# Reading a nanobody interface, mutation by mutation: a metallophosphoesterase target

The target is a metallophosphoesterase from *Paenibacillus*, and the binder is a nanobody.

Target sequence: MKRTIMISDIHGCIDQLNQMLHCIKFNSIDDQLILLGDYVDRGPNSKAVVDKVIELVSMHNAIALRGNHDQRLVDLINNDSALIRSKFIEHGGIQTLQSYCDINNMNNEISDEILNQAKDTIKTFLVIT

Starting nanobody: QVQLVESGGGLAKPGGSLRLSCVATGTSSSIGPGGWYRQAPGKDRELVAEITYGGTAAYADSVKGRFTISRDDAKNAVYLQMSDLKSEDTAVYYCNINLFIPNPRYLKSRAYWGQGTRVTVSS

This is the structural model for those sequences.
């Protein structure tokens, strides 16, 4: 019999995710990992968390659900509007763009150039959804 | 239905080269990690090379520096370039490709295997 492990609200905290998996001695043969969403926004490295989630799904039999923060990123890439940008920024999305893009500007603005760069770097992950 | 189509095997001389190809057909889904395994007569199947979704490759020690794994996401393909072939590389080679299952609510993947392609290295 195997454990079922549920993790939520990672919000870009890749080091904490890795520490948790290590501490619980996660074993992809014996454990079923279910990731409940909210992988991006606020924290320091949303890109690394997303890459880890993809690895856990594809190599370690994890199942990853989409949370509200993840959906806002999908909406920004697919259906960009002033309202969508505003909600994305309000909920900590600038940190997500910073993790995917080489952004030097800290004005809490999303330019079309930045959005296109983000779109190119996360395109394959969003297609999966 | 999903099928992995392997090609590029055959007969080679020692020191020669072959390029194995594995293409996932029957799906619009993006490929995840891929890899190549081999099984020589009388031996267990062993990992040869693997490549992550992000493009990071890893190799068995016996093939490091001689084999190169790569991926082409536009073609849903994984390749194994085999150089400086040796008689001990003789085996049936199997590709493995994980495909992401399309679902709007969650991300999951499923592993698929090719039928095997024979590589023979002999003078």
């Amino acid at each position: 019999m195997k454990r079922t492990i549920m993790i939520s609200d990672i919000h870009g905290c890749i080091d904490q995710l890795n520490q948790m998996l290590h501490c619980i001695k996660f074993n992809s043969i014996d454990d079923q990992l279910i990731l409940l969403g909210d992988y991006v926004d606020r924290g320091p490295n949303s890109k690394a968390v997303v890459d880890k989630v993809i690895e856990l799904v594809s190599m370690h039999n994890a199942i990853a659900l989409r949370g509200n923060h993840d959906q806002r990123l999908v909406d920004l890439i697919n259906n960009d509007s002033a309202l969508i940008r505003s909600k994305f920024i309000e909920h900590g999305g600038i940190q997500t763009l910073q993790s995917y893009c080489d952004i030097n500007n800290m004005n809490n603005e999303i330019s079309d150039e930045i959005l296109n760069q983000a779109k190119d770097t996360i395109k394959t992950f969003l297609v999966i959804t | 239905q999903v099928q992995l189509v392997e090609s590029g095997g055959g007969l080679a001389k020692p020191g020669g080269s072959l390029r194995l190809s594995c293409v996932a057909t029957g799906t619009s889904s993006s490929i995840g990690p891929g890899g190549w395994y081999r099984q020589a007569p009388g031996k267990d199947r062993e990992l040869v090379a693997e490549i992550t979704y992000g493009g990071t490759a890893a190799y068995a020690d016996s093939v490091k520096g001689r084999f190169t794994i790569s991926r082409d996401d536009a073609k849903n393909a994984v390749y194994l370039q085999m150089s400086d072939l040796k008689s001990e590389d003789t085996a049936v080679y199997y590709c493995n490709i994980n495909l992401f299952i399309p679902n709007p609510r969650y991300l999951k993947s499923r592993a698929y295997w090719g039928q095997g392609t024979r590589v023979t290295v002999s003078s």

Every structure here is a computer model, and whether each change helps or hurts binding is likewise a computed prediction that no experiment has checked.

## Step 1: F100P and N103L

The starting design was the first current lead, and both mutations fell in its CDR3 loop. The binder's Phe100 lay against the target's Ile54, Val57 and Ser58, while Asn103 had no lasting contact with the target. The predicted effect of the pair was negative, so neither mutation was kept. The model gave no reliable placement for Pro100 or Leu103. A likely factor is that proline has no aromatic ring to cover the greasy patch that Phe100 had filled, though the two mutations were not separated.

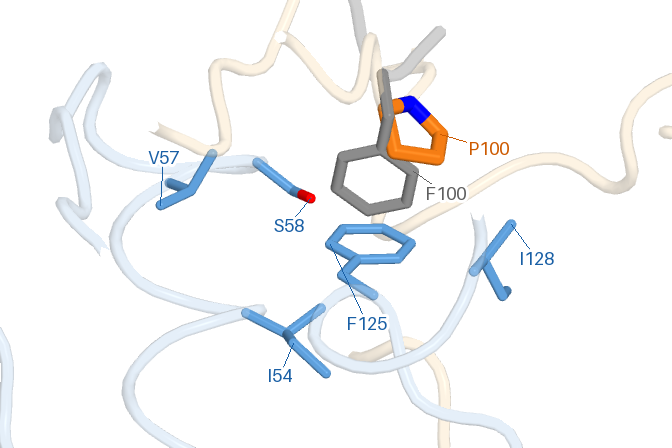
Close-up of F100P, with the old side chain in gray, the new one in orange and the target's Ile54, Val57, Ser58, Phe125 and Ile128 in blue. The close-ups each come from a single predicted structure, whose polar contacts are dashed; a bond that most other predictions lack is treated as absent in the text.

## Step 2: F100I and S109D

This step returned to Phe100, with its contacts to the target's Ile54, Val57 and Ser58, and added Ser109, also in CDR3. Ser109's side chain hydrogen-bonded to the backbone of the target's Val57 and touched Val57 and Ser58. By the model, the double mutant was less likely to bind than the current lead, which stayed as it was. Neither new residue could be placed with confidence. Isoleucine is greasy but smaller than phenylalanine and not aromatic, which may be part of the problem; the aspartate could equally have contributed.

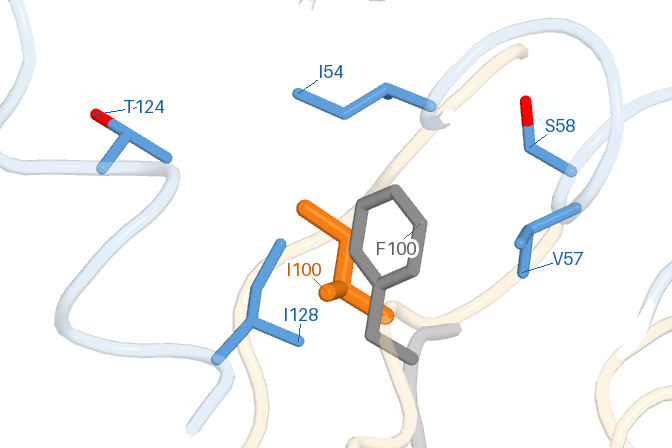
Close-up of F100I, laid onto the earlier design's pose, with the target's Ile54, Val57, Ser58, Thr124 and Ile128.

## Step 3: T52I and L107R

Thr52, in CDR2, only grazed the target's Met59. Leu107, in CDR3, did more: its side chain sat against Val57 and Ile128, and its backbone hydrogen-bonded to the backbone of Ala64. Together the mutations were predicted to diminish binding, and both were dropped. No dependable contacts could be read for either new residue. The likelier culprit is L107R, since it puts a positive charge where a greasy side chain had met greasy target residues.

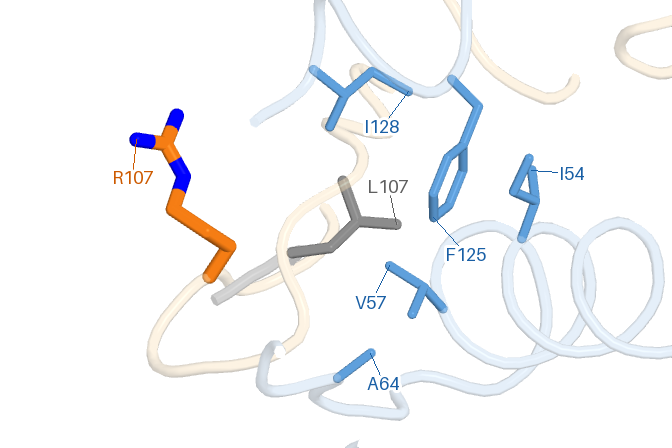
Close-up of L107R, laid onto the earlier design's pose, with the target's Ile54, Val57, Ala64, Phe125 and Ile128.

## Step 4: N98R and K108R

Both positions are in CDR3. Asn98 made only slight contact with the target's Ser58, and Lys108 lay along Ile63. The predicted effect was roughly neutral, so the current lead did not change. In the model, Arg98's side chain gained a hydrogen bond to the backbone of Ser58, yet that brought no predicted benefit in this pairing. Arg108 kept the contact with Ile63, as might be expected when one long, positively charged side chain replaces another.

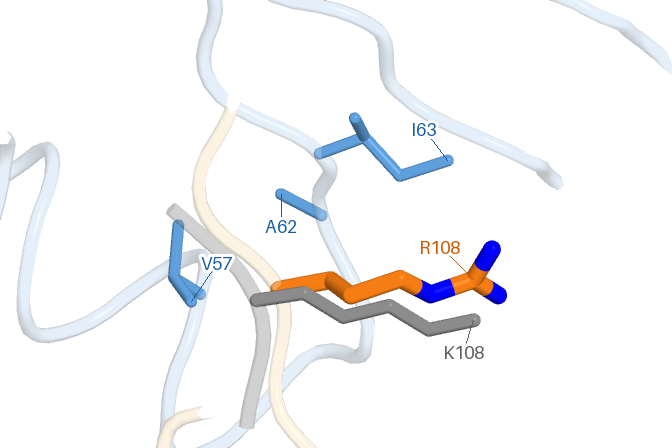
Close-up of K108R, with the target's Val57, Ala62 and Ile63.

## Step 5: N103V and Y106H

Here Asn103, still without a lasting target contact, changed together with its CDR3 neighbor Tyr106, which rested on the target's Ile63 and Leu65. The model rated the result less likely to bind, and the current lead was retained. Neither Val103 nor His106 had a trustworthy position. Histidine is smaller and more polar than tyrosine, so it probably covers Ile63 and Leu65 less well, but N103V may share the blame.

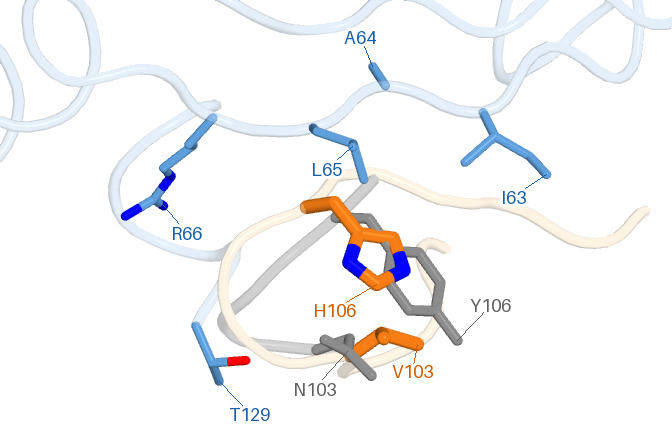
Close-up of Y106H and N103V, with the target's Ile63, Ala64, Leu65, Arg66 and Thr129.

## Step 6: N98R and S109A

N98R came up again, now beside S109A. In the current lead, Asn98 just reached the target's Ser58, while Ser109 hydrogen-bonded through its side chain to the backbone of Val57 and touched Val57 and Ser58. This pair was predicted to boost binding, and both mutations were carried forward. Arg98 again hydrogen-bonded to the backbone of Ser58. Ala109 kept only its contact with Val57, and Tyr53 and Phe100 both lost contact with Ile54. Contacts alone do not explain the gain. One possibility is that the small, nonpolar alanine suits the spot beside Val57, since N98R had shown no benefit alongside K108R.

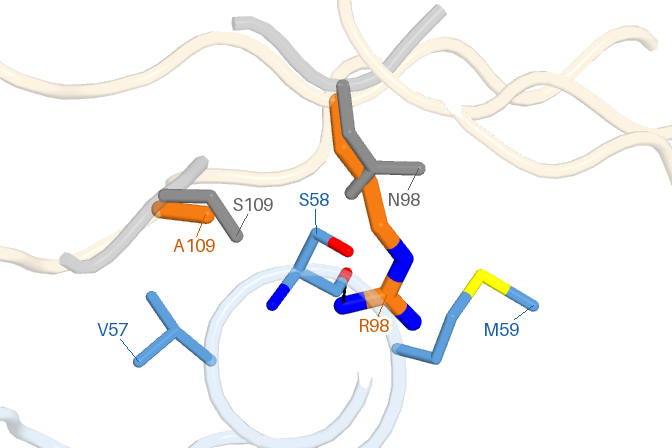
Close-up of S109A and N98R, with the target's Val57, Ser58 and Met59.

## Step 7: P33Y and K108R

Pro33, in CDR1, sat against the target's Ser58 and Met59. Lys108, in CDR3, lay on Ile63. The predicted effect was strongly positive, and the current lead took on both mutations. Tyr33 touched the same two target residues as the proline had, and Arg108 held on to Ile63. Nearby, the backbone of Gly32 gained a hydrogen bond to Ser58, and Tyr53 regained its contact with Ile54. The larger, aromatic tyrosine is the more probable source of the improvement, because K108R had brought no gain when paired with N98R, but neither mutation was tested alone.

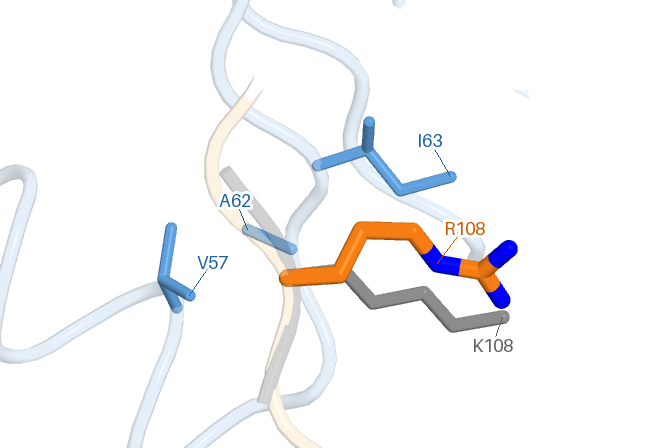
Close-up of K108R, with the target's Val57, Ala62 and Ile63.

## Step 8: P102A and R105Y

Pro102 had no lasting contact with the target. Arg105, further along CDR3, brushed Ala64, Leu65 and the target's own Arg66. With both changed, the design was more likely to bind, by the model, and P102A and R105Y joined the current lead. Ala102 still touched nothing consistently, while the backbone of Tyr105 now hydrogen-bonded to the backbone of Arg66. Arg98's bond to the backbone of Ser58 was also gained, though Tyr106 lost Ile63. Removing a positive charge close to the target's Arg66 may have helped.

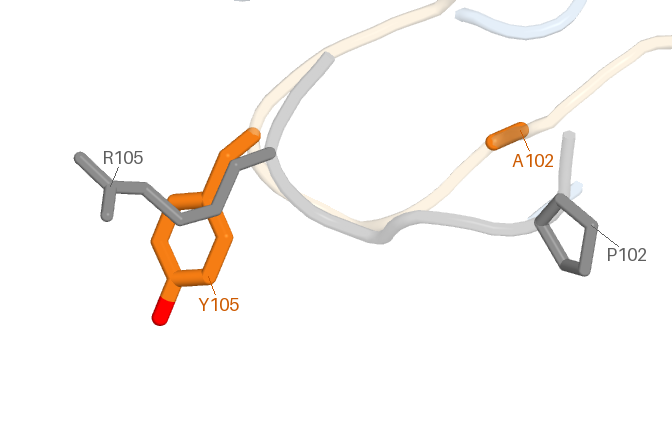
Close-up of R105Y and P102A, where no target residue is close enough to be drawn.

## Step 9: A102P and P104E

The first mutation put proline back at position 102, where the alanine had no lasting contact. The second replaced Pro104, which made light contact with the target's Arg66 and Gln71. The predicted effect was negative, so Ala102 and Pro104 remained. Glu104 kept no steady contact, even though its negative charge might have been expected to suit Arg66. Arg98 also lost its hydrogen bond to Ser58, which fits the poorer prediction, while Tyr106 recovered Ile63. The separate effects cannot be told apart.

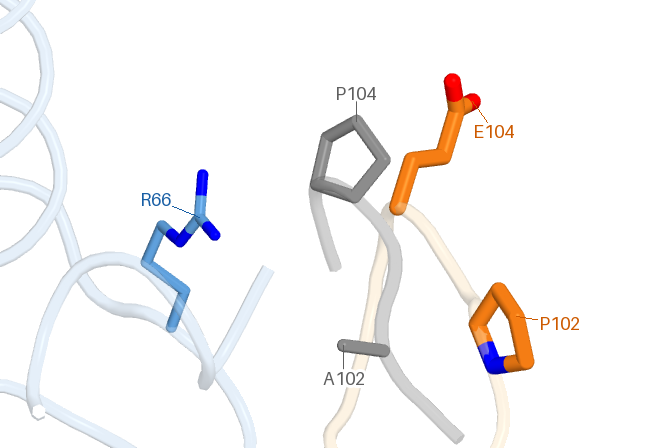
Close-up of P104E and A102P, with the target's Arg66.

## Step 10: G32A and R108K

Gly32, in CDR1, now only skimmed the target's Ser58, and Arg108 rested on Ile63. The model saw no real difference from the current lead, which was left alone. Ala32 made a fuller contact with Ser58, and Lys108 still reached Ile63. Alanine adds very little bulk, and lysine keeps the positive charge, so a flat result is unsurprising.

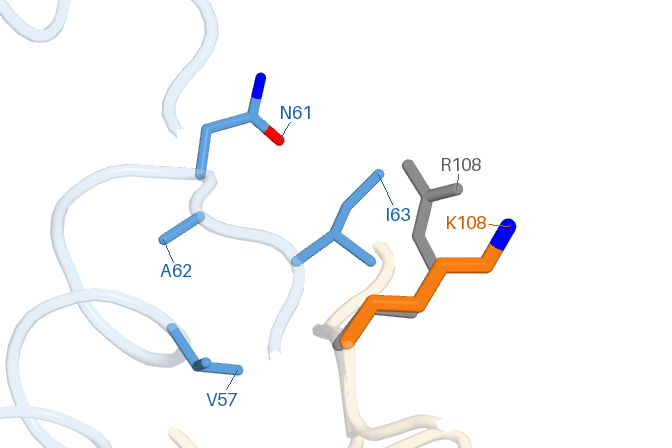
Close-up of R108K, with the target's Val57, Asn61, Ala62 and Ile63.

## Step 11: Y33I and L107M

Tyr33 lay against the target's Met59. Leu107 touched Val57 and Phe125, with its backbone hydrogen-bonded to that of Ala64. The two mutations together were predicted to diminish binding, and neither was adopted. Ile33 actually touched both Ser58 and Met59, and Tyr106 gained Ile63. Met107 kept Val57 and the backbone bond but lost Phe125. That loss, or the loss of the aromatic ring at position 33, could lie behind the result.

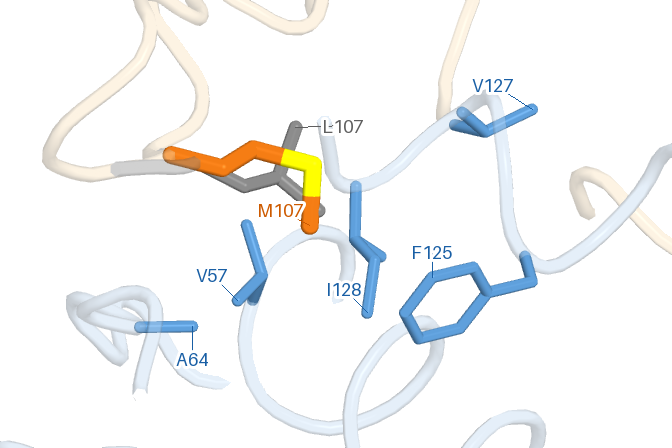
Close-up of L107M, with the target's Val57, Ala64, Phe125, Val127 and Ile128.

## Step 12: Y33E and L107Q

The same two positions changed again, with Tyr33 on the target's Met59 and Leu107 on Val57 and Phe125, its backbone bonded to Ala64. This time the predicted effect was strongly negative, and the current lead stood. The model could not settle either new residue. Both mutations put polar or charged chemistry against mostly greasy target residues, which probably explains much of the drop.

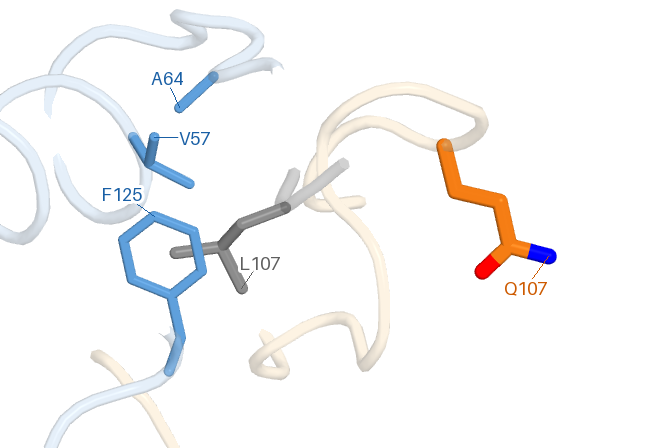
Close-up of L107Q, laid onto the earlier design's pose, with the target's Val57, Ala64 and Phe125.

## Step 13: R98K and Y105R

Arg98's side chain hydrogen-bonded to the backbone of the target's Ser58 and Met59, and Tyr105 bonded backbone to backbone with Arg66. The double mutant was less likely to bind, by the model, so Arg98 and Tyr105 stayed. Lys98 kept the bond to Met59 but lost the one to Ser58. Arg105 kept its backbone bond, and Tyr106 gained Ile63. The missing bond may matter, as may the positive charge restored near Arg66.

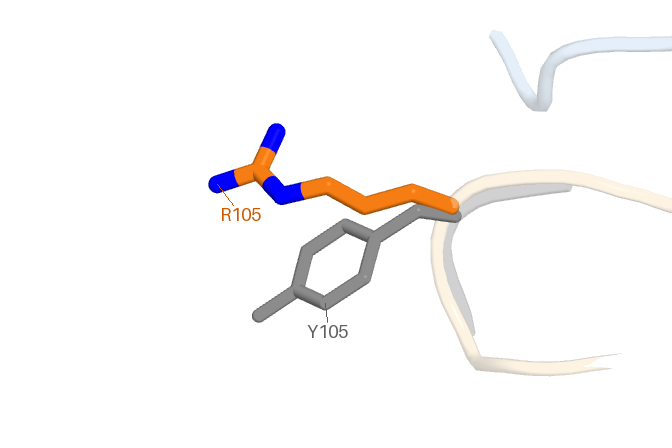
Close-up of Y105R, where no target residue is close enough to be drawn.

## Step 14: Y53W and Y105V

Tyr53, in CDR2, rested on the target's Ile54, and Tyr105 held its backbone bond to Arg66. Predicted binding was about level with the current lead, which was not replaced. Trp53 kept Ile54 and added Val127, while Val105 preserved the backbone bond. Tryptophan is also large and aromatic, so it plausibly does much the same job as tyrosine here.

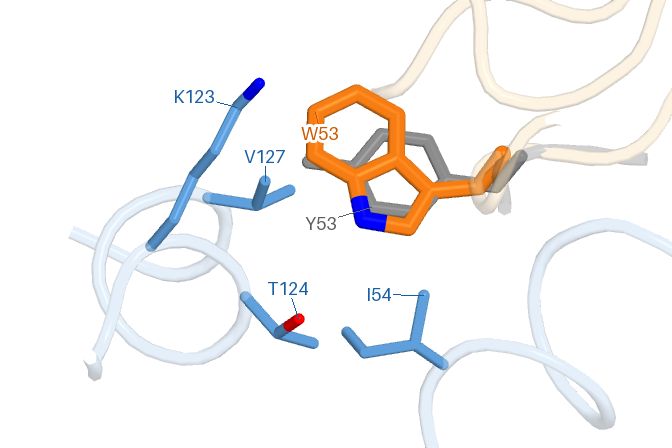
Close-up of Y53W, with the target's Ile54, Lys123, Thr124 and Val127.

## Step 15: Y33K and F100L

Tyr33 touched the target's Met59, and Phe100 covered Ile54, Val57 and Ser58. Changing both was predicted to diminish binding, and the current lead kept its two aromatic residues. Lys33 still reached Met59, but Leu100 held only Ser58, losing Ile54 and Val57. Leucine's smaller, non-aromatic side chain probably covers this patch less fully.

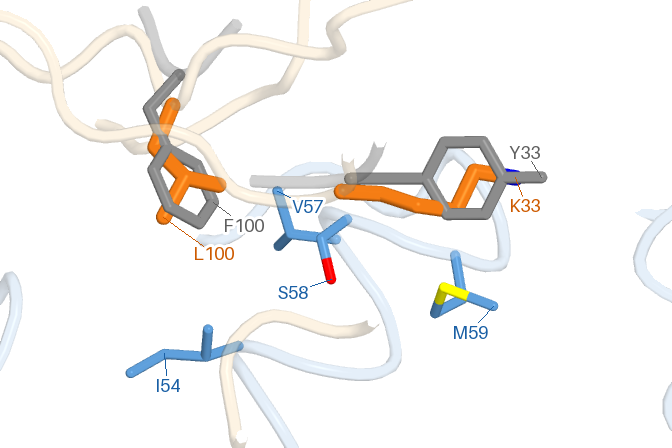
Close-up of F100L and Y33K, with the target's Ile54, Val57, Ser58 and Met59.

## Step 16: F100Q and Y106W

Phe100 was still on the target's Ile54, Val57 and Ser58, and Tyr106 was on Leu65. The predicted effect was strongly negative, and both mutations were discarded. Neither Gln100 nor Trp106 had a position worth interpreting. A polar glutamine is a poor match for Ile54 and Val57, which may account for much of the loss, but the part played by the tryptophan is unknown.

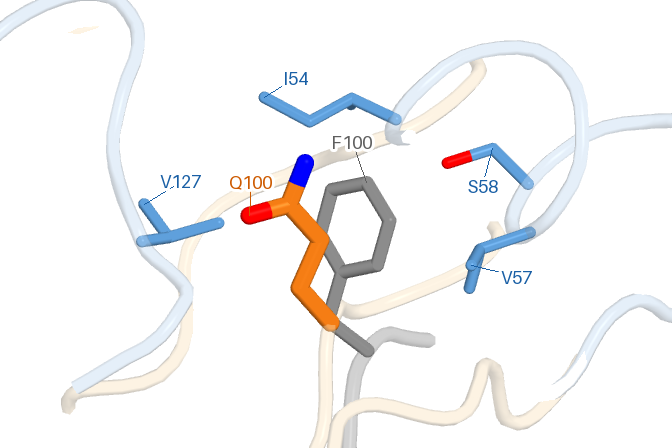
Close-up of F100Q, with the target's Ile54, Val57, Ser58 and Val127.

## Step 17: G32E and N103R

Gly32 lightly met the target's Ser58, and Asn103 lightly met Arg66. By the model, the mutant was much less likely to bind, and the current lead went on unchanged. Neither new side chain could be located reliably. Going from glycine to a large, charged glutamate is a drastic change at a spot where alanine had been tolerated, and N103R adds positive charge near the target's Arg66. Either could be responsible.

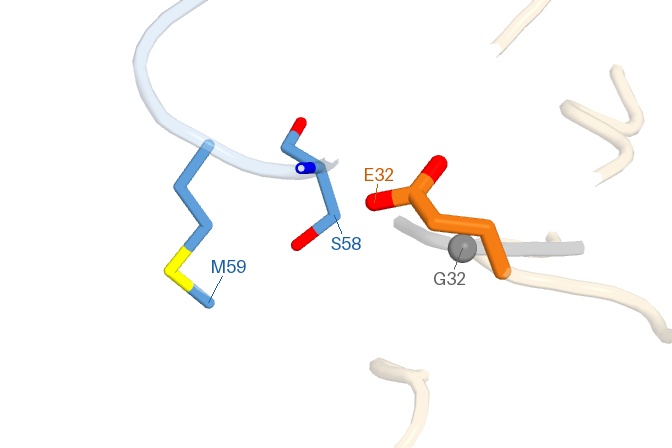
Close-up of G32E, with the target's Ser58 and Met59.

## Step 18: E50M and Y105H

Glu50, in CDR2, came only marginally into contact with the target's Met59, and Tyr105 had its backbone bond to Arg66. The pair was predicted to diminish binding severely, and neither mutation was accepted. Yet Met50 made a fuller contact with Met59, and His105 kept the backbone bond. The contacts therefore do not explain the drop.

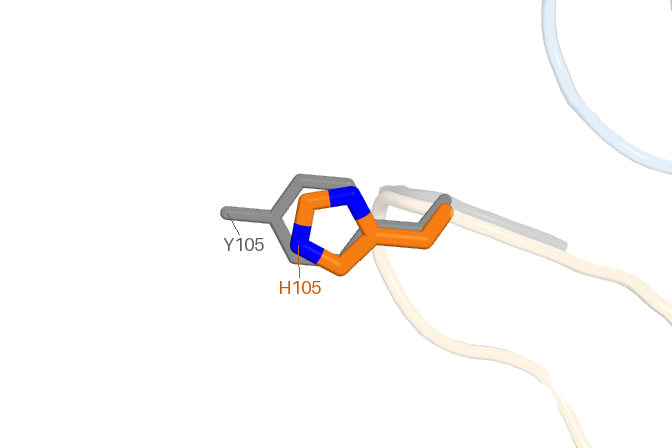
Close-up of Y105H, where no target residue is close enough to be drawn.

## The final design

The overall best was the design reached at step 8. It carries P33Y, N98R, P102A, R105Y, K108R and S109A, and the model predicts much better binding than for the starting design. Its modelled interface is moderately confident.

Final nanobody: QVQLVESGGGLAKPGGSLRLSCVATGTSSSIGYGGWYRQAPGKDRELVAEITYGGTAAYADSVKGRFTISRDDAKNAVYLQMSDLKSEDTAVYYCNIRLFIANPYYLRARAYWGQGTRVTVSS

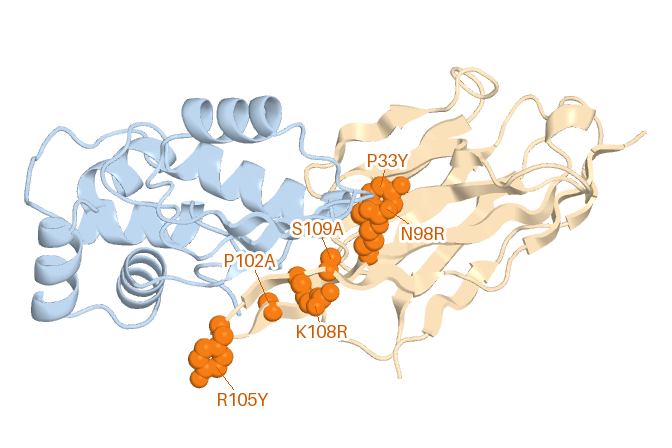
The whole final complex, with the target in pale blue, the binder in pale orange and the side chains that differ from the start as orange spheres.

## What this target wants from a binder

The predictions favor a greasy, partly aromatic surface. Phe100 is central, covering the target's Ile54, Val57 and Ser58: proline, isoleucine, leucine and glutamine there all came with poorer predictions, though always beside a second mutation. Leu107 looks similar, facing Val57 and Phe125, and arginine, methionine and glutamine all coincided with losses. Tyr106, on Leu65, is best left alone on present evidence, as histidine and tryptophan both appeared in losing pairs.

At position 33, next to Met59, tyrosine is favored over the original proline, and isoleucine, lysine and glutamate all came with losses. Position 53, on Ile54, seems to accept tyrosine or tryptophan. Position 109, beside Val57, appears to suit a small alanine better than aspartate.

Polar contacts help at the edges. Arg98 can hydrogen-bond to the target's backbone at Ser58 and Met59, though its own contribution was never isolated. Position 108, along Ile63, accepts lysine or arginine about equally. At position 105, the backbone bond to Arg66 survived every side chain tried after tyrosine arrived, so it cannot explain their different outcomes; tyrosine or valine looks safer than arginine or histidine.

The main things to avoid are charged or polar side chains against the greasy patch, and anything bulky and charged at Gly32, where alanine was tolerated. Asn103 is also better kept, since leucine, valine and arginine all came with losses, though its contacts give no clear reason.